How a small designed protein meets a lysine-rich edge on a DUF4280 domain protein

The target is a DUF4280 domain-containing protein from Bacteroidota, possibly just one domain of it. Everything said here about structure or binding comes from a prediction model, and none of it has been measured.

Target sequence: MALDIIIMDGDEVQFLPTFSGAVVSVKPGTLKASGKTTINGKKVCIDGDEKKVEVTNCSYVIPPFTVPGSGTIKINNLTSDQLTQKAKSGNKSLLLKGKLCIALFEVKSPAKLPPPANTPDPVPMYIGQGKLMPKNTKIKAT

The site combines a strand near the target's C-terminus, Ile139 to Ala141, with several loops: Met1 to Leu3, Lys36 to Gly41, and Lys86 to Asn91. Lysines are plentiful, with greasy residues such as Leu3 and Ile39 between them.

The binder is a 66-residue miniprotein.

Starting binder: QKKNKKIKYAKVYYDKKYDAYVIDVETKDGEDGLPIYFEVKKDKKNFSLKIVVEGETLHIKINPKN

Its third strand, residues 32 to 39, does most of the work. Backbone hydrogen bonds tie this stretch to the target's Lys88, Lys138 and Lys140, while Glu39 forms a salt bridge with Lys140. Nearby, Tyr18 reaches Met1 and Leu3, and the fourth strand pairs with Asn40 and Thr38. Each variant below is compared with the running best, which changes only when a variant is predicted to beat it.

Weaker or stronger: the binder with E31K and F38V? Stronger, by prediction. Lys31 keeps the backbone pairing that Glu31 had with the target's Gly90 and Asn91, but now rests only against Asn91. Phe38 covers Lys138 and Ile139, whereas Val38 just grazes Lys138, and Glu39 loses its backbone bond to Lys138. The contacts shrink, so they don't explain the gain. Both substitutions are carried forward.

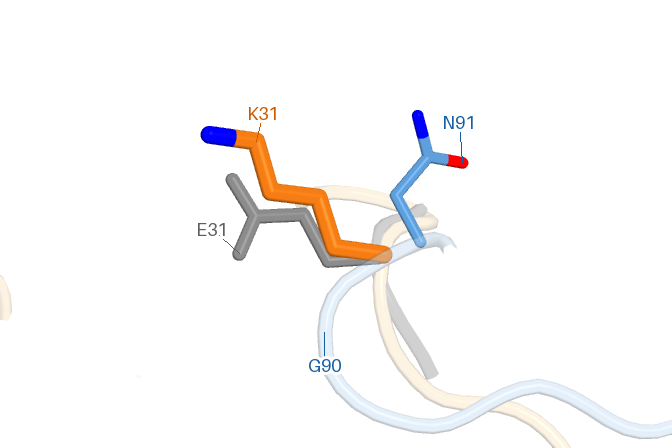
Close-up of E31K, with the old side chain in gray, the new one in orange and the target's Gly90 and Asn91 in blue. Throughout, dashed lines are the polar contacts of just the one model drawn; some don't hold up in repeat predictions, and the text doesn't count them.

Would you be able to tell me whether Y18M plus S48N damages the interface between this binder and the target? Yes, predicted binding suffers badly. In the running best, the Tyr18 side chain hydrogen-bonds to the backbone of the target's Met1 and sits against Leu3, while Ser48 only skims Asn40. The variant can't be placed reliably, so its new contacts are unknown. Methionine lacks tyrosine's hydroxyl, a possible part of the loss, but the two substitutions can't be separated. The running best stays.

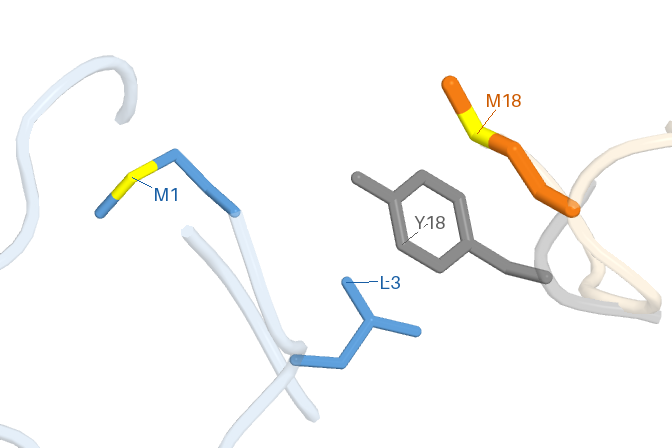
Close-up of Y18M, the variant laid onto the earlier design's pose, with the target's Met1 and Leu3.

Judge the variant with Y37F and E54W: does binding to the target drop? Yes, it is predicted to drop a long way. Tyr37 lies against the target's Leu3 and Lys140 and pairs with Lys140 through its backbone. Glu54 has no steady contact. Phe37 would keep the ring and lose only the hydroxyl, while Trp54 adds a large greasy surface. No reliable placement emerges, so the contacts can't say which change matters. Neither is kept.

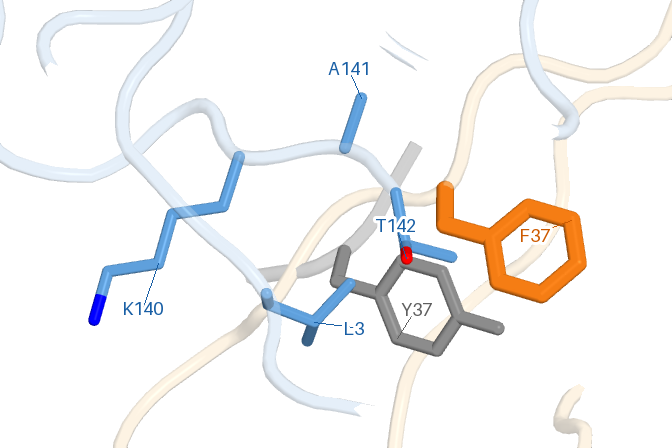
Close-up of Y37F, with the target's Leu3, Lys140, Ala141 and Thr142.

Does combining K17E, E39D and E54L weaken binding? Yes, according to the model. Lys17 loses its light touch on the target's Met1, and residue 54 remains out of contact. Glu39 gives up its salt bridge with Lys140; the shorter Asp39 only brushes Lys138 and Lys140. Asp43 picks up a salt bridge with Lys138, apparently too little to compensate. Losing the bridge at 39 is a plausible cost, though three changes arrive together. The running best is unchanged.

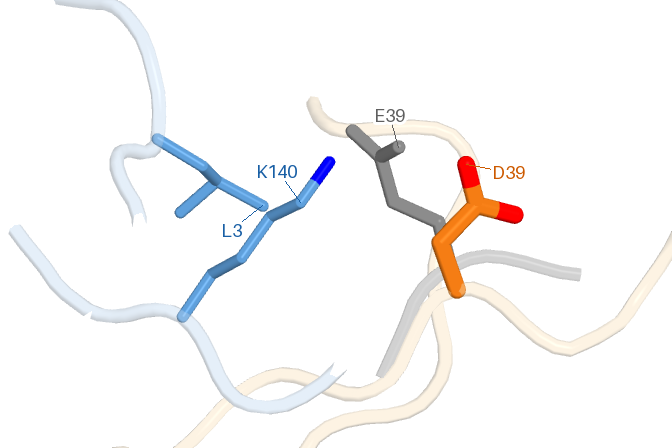
Close-up of E39D, with the target's Leu3 and Lys140.

What would you expect if K17L, Y18F and V53L were applied to the binder and then tested against the target? Expect weaker binding, on the model's evidence. Phe18 still sits against the target's Leu3 but loses the hydrogen bond to Met1's backbone. Leu17 no longer touches Met1, and Leu53 skims Thr37 just as Val53 did. Elsewhere, Ile36 gains Ile139 while Tyr37 lets go of Lys140. The missing hydroxyl may contribute, but the set doesn't isolate it. Nothing is carried forward.

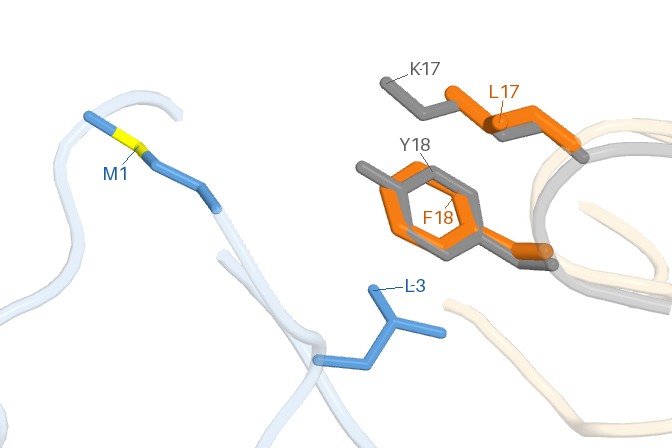
Close-up of Y18F and K17L, with the target's Met1 and Leu3.

Rate I36Q with V52N as positive, negative, or null for affinity. Strongly negative, by prediction. Ile36 nestles against the target's Ile39, and Gln36 finds no steady partner. Asn52 keeps the backbone pairing with Thr38. Further off, Tyr18 loses its hydrogen bond to Met1 and Asp32 its contact with Ser89. A polar side chain is probably a poor match for a greasy neighbor like Ile39. The running best stands.

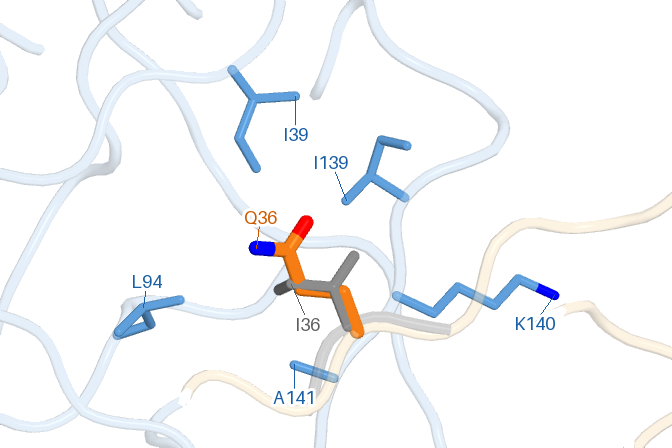
Close-up of I36Q, with the target's Ile39, Leu94, Ile139, Lys140 and Ala141.

Weaker or stronger: the binder with G33R and V52R? Neither; predicted binding is about the same. Both positions keep their backbone pairing, 33 with the target's Lys88 and 52 with Thr38. Arg33 also leans on Lys88, and Lys31 gains contact with Gly90. One reading is that placing one positive charge beside another offsets the added contact. The substitutions are not adopted.

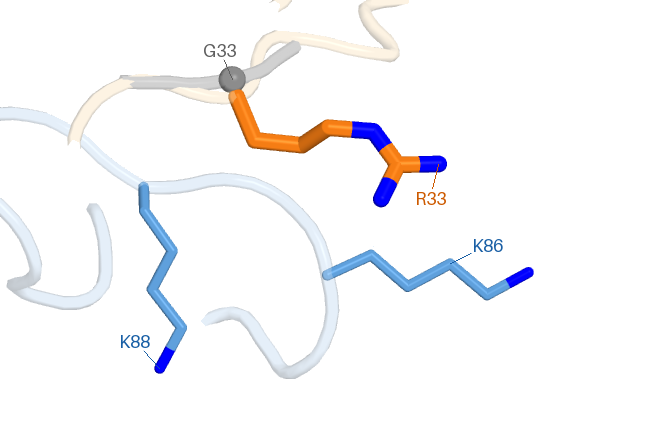
Close-up of G33R, with the target's Lys86 and Lys88.

Would you be able to tell me whether L34M, E39K and K50L together damage the interface? Yes, predicted binding suffers. Met34 covers the target's Thr37 as Leu34 did, and Leu50 keeps both backbone hydrogen bonds with Asn40. Lys39, however, loses the salt bridge and the packing with Lys140, touching Lys138 only lightly. Ile36 also drops Ile39. Swapping an acid for a lysine among lysines likely invites repulsion. The running best remains as it was.

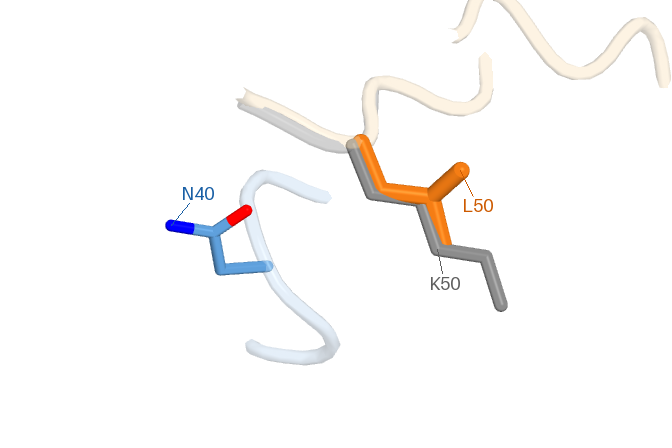
Close-up of K50L, with the target's Asn40.

Judge the variant with D32P and E39K: does binding to the target drop? Yes, the prediction is a drop. Asp32 touches the target's Ser89 and hydrogen-bonds through its side chain to Gly90's backbone; Pro32 leans on Lys88 instead. Lys39 stays against Lys140 without a salt bridge. Lys31 loses its backbone bonds to Gly90 and Asn91, and Tyr37 its contact with Lys140. Proline's side chain can't form hydrogen bonds, which may be part of the cost. Neither change is kept.

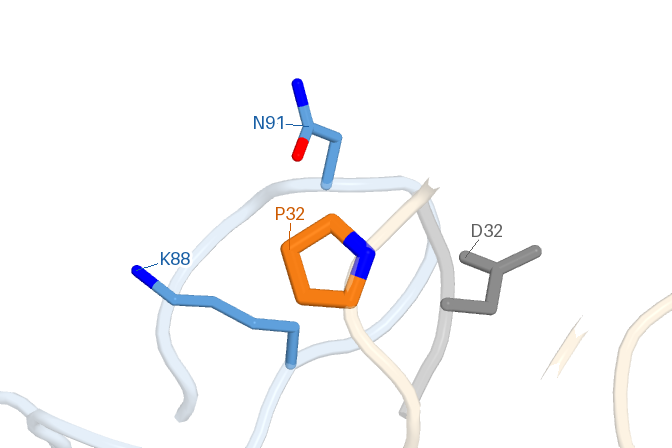
Close-up of D32P, the old binder laid onto the new pose, with the target's Lys88 and Asn91.

Does pairing K16E with E39A weaken binding? Yes, it is predicted to. Residue 16 touches nothing on the target before or after. Ala39 gains a backbone bond with Lys138 but loses the packing and salt bridge that Glu39 had with Lys140. Removing the negative charge opposite a lysine is the likelier cause, though K16E can't be ruled out. The running best holds its place.

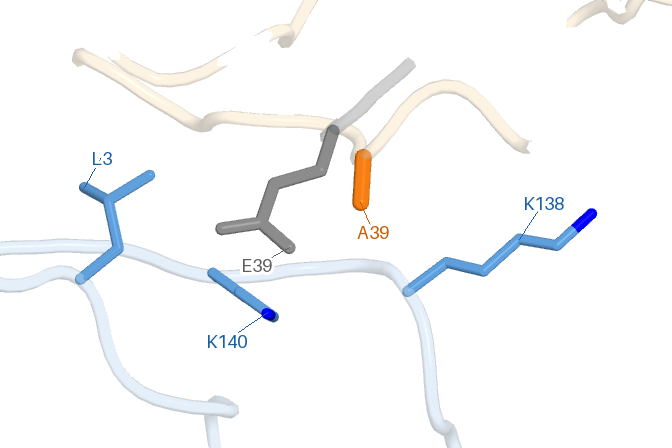
Close-up of E39A, with the target's Leu3, Lys138 and Lys140.

What would you expect if G33Y, V38Y and E39D were applied to the binder and then tested against the target? Expect stronger binding, the model suggests. Tyr33 covers the target's Lys86 and keeps the backbone pairing with Lys88. Tyr38 rests on Lys138 and Ile139, where Val38 made little contact. This time Asp39 holds the salt bridge with Lys140, and it also pairs with and packs against Lys138. Lys31 gains Gly90, Leu34 gains Leu94 and Ile36 gains Ile6, while Asp32 releases Ser89. Two added aromatic rings probably help by covering more of the target, but no single change earns the credit. All three are carried forward.

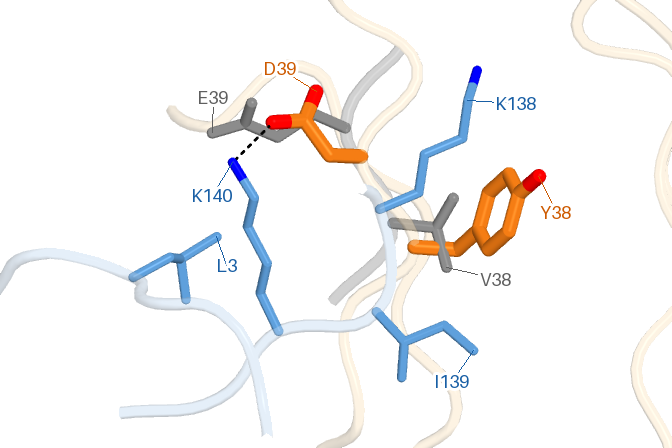
Close-up of E39D and V38Y, with the target's Leu3, Lys138, Ile139 and Lys140.

Rate P35Y, F47E and L49V, taken together, as positive, negative, or null for affinity. Strongly negative, by prediction. Pro35 sits on the target's Ala87, while Tyr35 shifts to Lys86. Residue 47 has no steady contact either way, and Val49 loses a light touch on Ile139. Asp32 gains Thr37 and Ser89, but Leu34 loses Leu94 and Ile36 loses Ile6. The lost greasy contacts may outweigh the polar gains. The running best is retained.

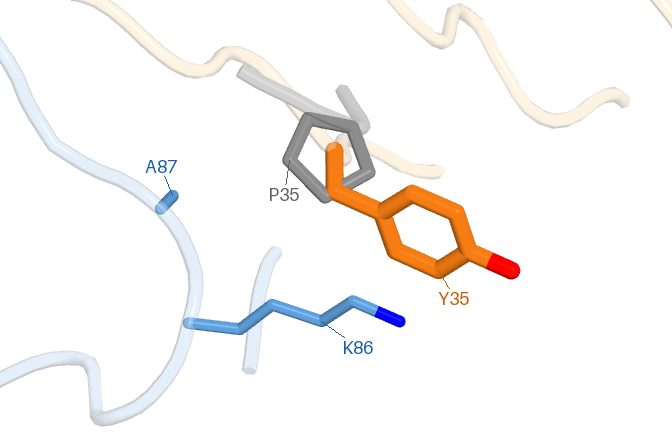
Close-up of P35Y, with the target's Lys86 and Ala87.

Weaker or stronger: the binder with Y33L, D43N and L49K? Much weaker, by prediction. Leu33 keeps its backbone pairing with the target's Lys88 but no longer covers Lys86. Asn43 merely brushes Lys138, where Asp43 had packing and a salt bridge. Lys49 keeps only a faint touch on Asn40. Leu34 also loses Leu94, and Tyr38 loses Lys138. Asparagine carries no charge to pair with a lysine, a likely share of the damage. None of the three is adopted.

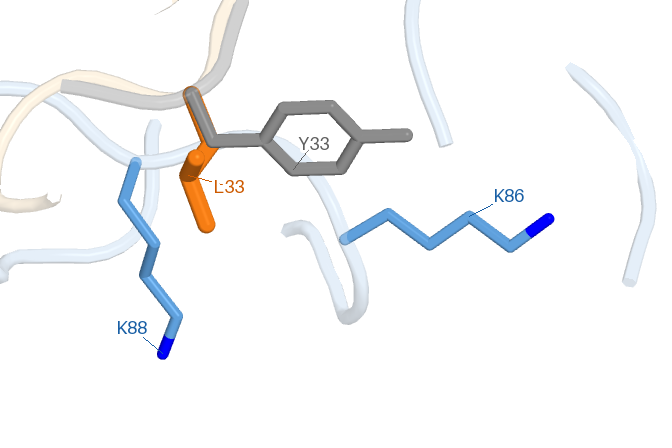
Close-up of Y33L, with the target's Lys86 and Lys88.

Would you be able to tell me whether Y33F, D39E and K50E damage the interface between this binder and the target? Yes, predicted binding suffers heavily. Yet Phe33 still covers the target's Lys86 and pairs with Lys88. Glu39 keeps its salt bridge with Lys140, losing only its packing on Lys138, and Glu50 keeps both backbone bonds with Asn40. The contacts don't account for so large a fall. The running best doesn't move.

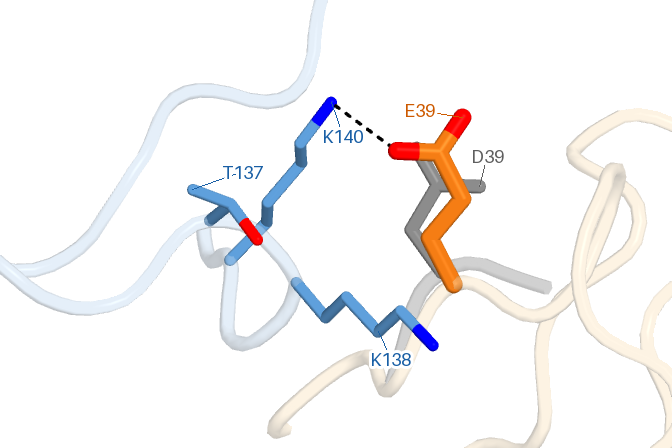
Close-up of D39E, with the target's Thr137, Lys138 and Lys140.

Judge the V40A and F47E variant: does binding to the target drop? Yes, and the predicted drop is large. Neither Val40 nor Phe47 steadily touches the target. Ala40 doesn't either, and Glu47 just grazes Lys138. Still, Tyr38 loses Ile139 and Asp39 loses its packing on Lys140. Perhaps these greasy residues support the binder's own fold, though the contacts can't show that. Both substitutions are left behind.

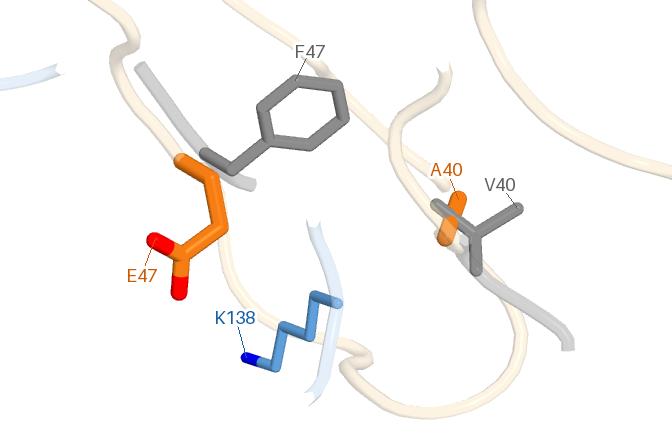
Close-up of F47E and V40A, with the target's Lys138.

Does the trio Y18E, K31S and K50T weaken binding? No, predicted binding looks about the same. Glu18 stays against the target's Leu3 without the hydrogen bond to Met1. Ser31 keeps its backbone pairing with Gly90 and Asn91 but not the packing, and Thr50 keeps both backbone bonds with Asn40. Asp32 gains Ser89; Ile36 loses Ile6. The surviving backbone bonds may explain the tolerance at 31 and 50. With no gain, the running best stays.

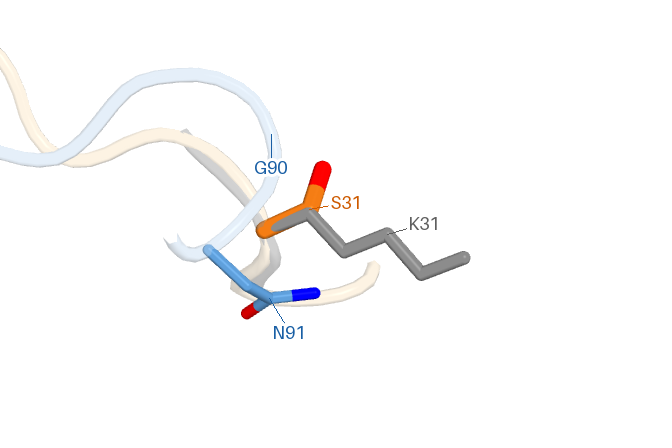
Close-up of K31S, with the target's Gly90 and Asn91.

What would you expect if K31R, Y38F and D43E were applied to the binder and then tested against the target? Expect much weaker binding, the model says. Arg31 keeps every contact of Lys31 and adds a side-chain hydrogen bond to the backbone of the target's Gly90. Phe38 holds Ile139 but loses Lys138. Glu43 keeps the salt bridge with Lys138 without the packing, and Ile36 loses Ile6. Looser contact around Lys138 may contribute, but it hardly explains a fall this size. None is carried forward.

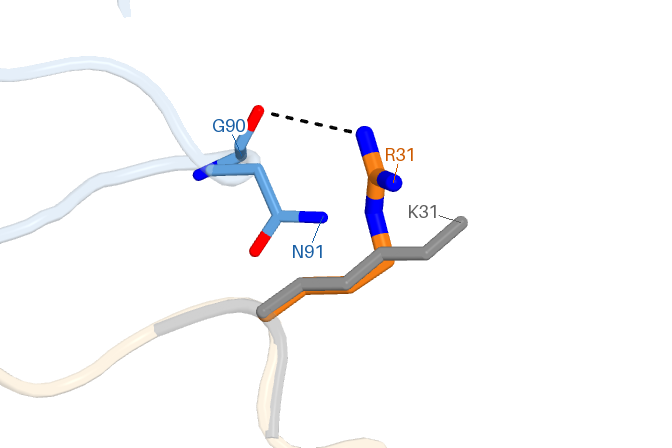
Close-up of K31R, with the target's Gly90 and Asn91.

Rate the combination of D32E, Y33S and I51Q as positive, negative, or null for affinity. Negative, by prediction. Glu32 keeps the bond to the backbone of the target's Gly90 and adds hydrogen bonds to Thr37 and Ser89. Gln51 still covers Ile39 and reaches Thr37. Ser33 keeps the backbone pairing with Lys88 but loses Lys86, and Ile36 loses Ile6. Serine is probably too small to replace tyrosine's ring over Lys86. The running best survives.

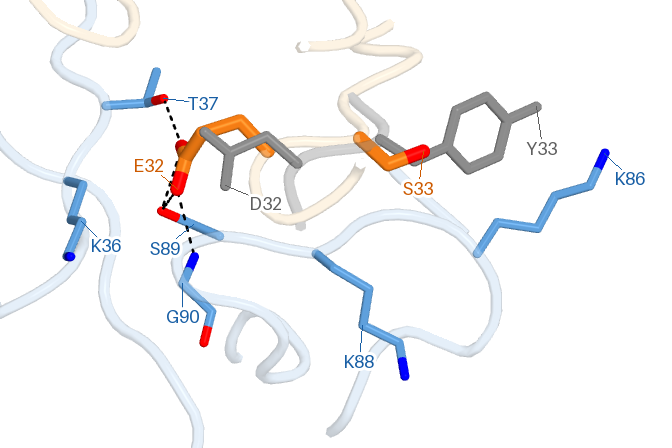
Close-up of D32E and Y33S, with the target's Lys36, Thr37, Lys86, Lys88, Ser89 and Gly90.

Weaker or stronger: the binder with F47E and L49V, this time without P35Y? Weaker, by prediction. Glu47 gains a salt bridge with the target's Lys138, yet Tyr38 loses its packing on that same lysine, and Val49 no longer skims Ile139. The new charge pair may simply come at the expense of the aromatic contact. Adding P35Y to this pair gave a larger predicted fall, which suggests that P35Y does harm of its own. Neither substitution is kept.

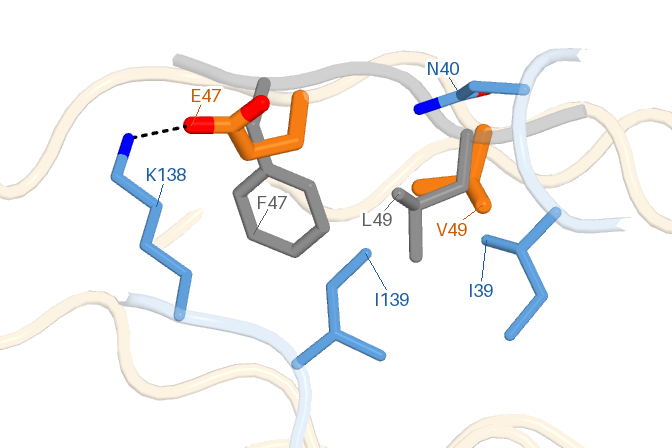
Close-up of L49V and F47E, with the target's Ile39, Asn40, Lys138 and Ile139.

The best design overall is therefore the one that gained G33Y, V38Y and E39D on top of E31K. It differs from the starting binder by E31K, G33Y, F38Y and E39D, and its predicted binding is far stronger.

Best binder: QKKNKKIKYAKVYYDKKYDAYVIDVETKDGKDYLPIYYDVKKDKKNFSLKIVVEGETLHIKINPKN

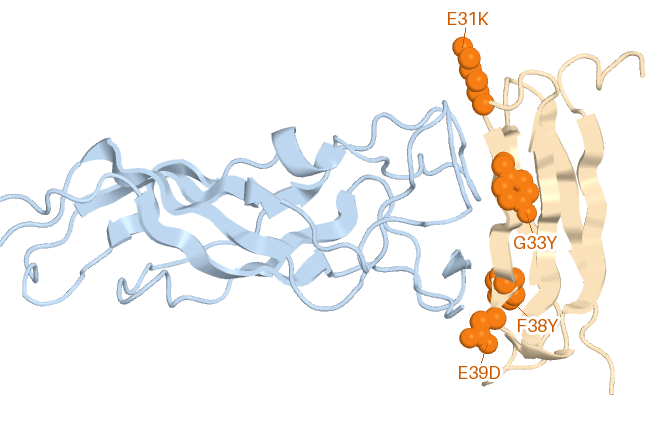
The whole final complex, with the target in pale blue, the binder in pale orange and the side chains that differ from the start shown as orange spheres.

So what does this target want from a binder? The predictions favor a strand that pairs with its backbone and carries side chains suited to lysines. Position 39 calls for an acid facing Lys140: both sets with lysine there and the one with alanine are predicted to be weaker. Choosing between Asp and Glu is harder, since each appears in better and worse company. Position 43 favors Asp against Lys138; Asn and Glu both appear in much weaker sets.

Tyrosine looks best at 33, over Lys86, and at 38, over Lys138 and Ile139. Leu, Ser and Phe at 33, and Phe at 38, all come in weaker sets, though always with other changes. Position 36 favors a greasy side chain such as Ile, near Ile6 and Ile39, and Pro35 is best left alone.

Tyr18 is a useful anchor at Met1 and Leu3 but perhaps not an essential one, as a set containing Glu18 holds steady. Positions 31, 50 and 52 bond mainly through their backbones, so some side-chain changes are tolerated there, though K50E sits in a much weaker set.

What to avoid: lysine at 39, proline at 32, a polar residue at 36, and glutamate at 47, which appears in three weaker sets even though Phe47 never steadily touches the target. Most of these edits were tried in combination, so they are best treated as leads to test one at a time.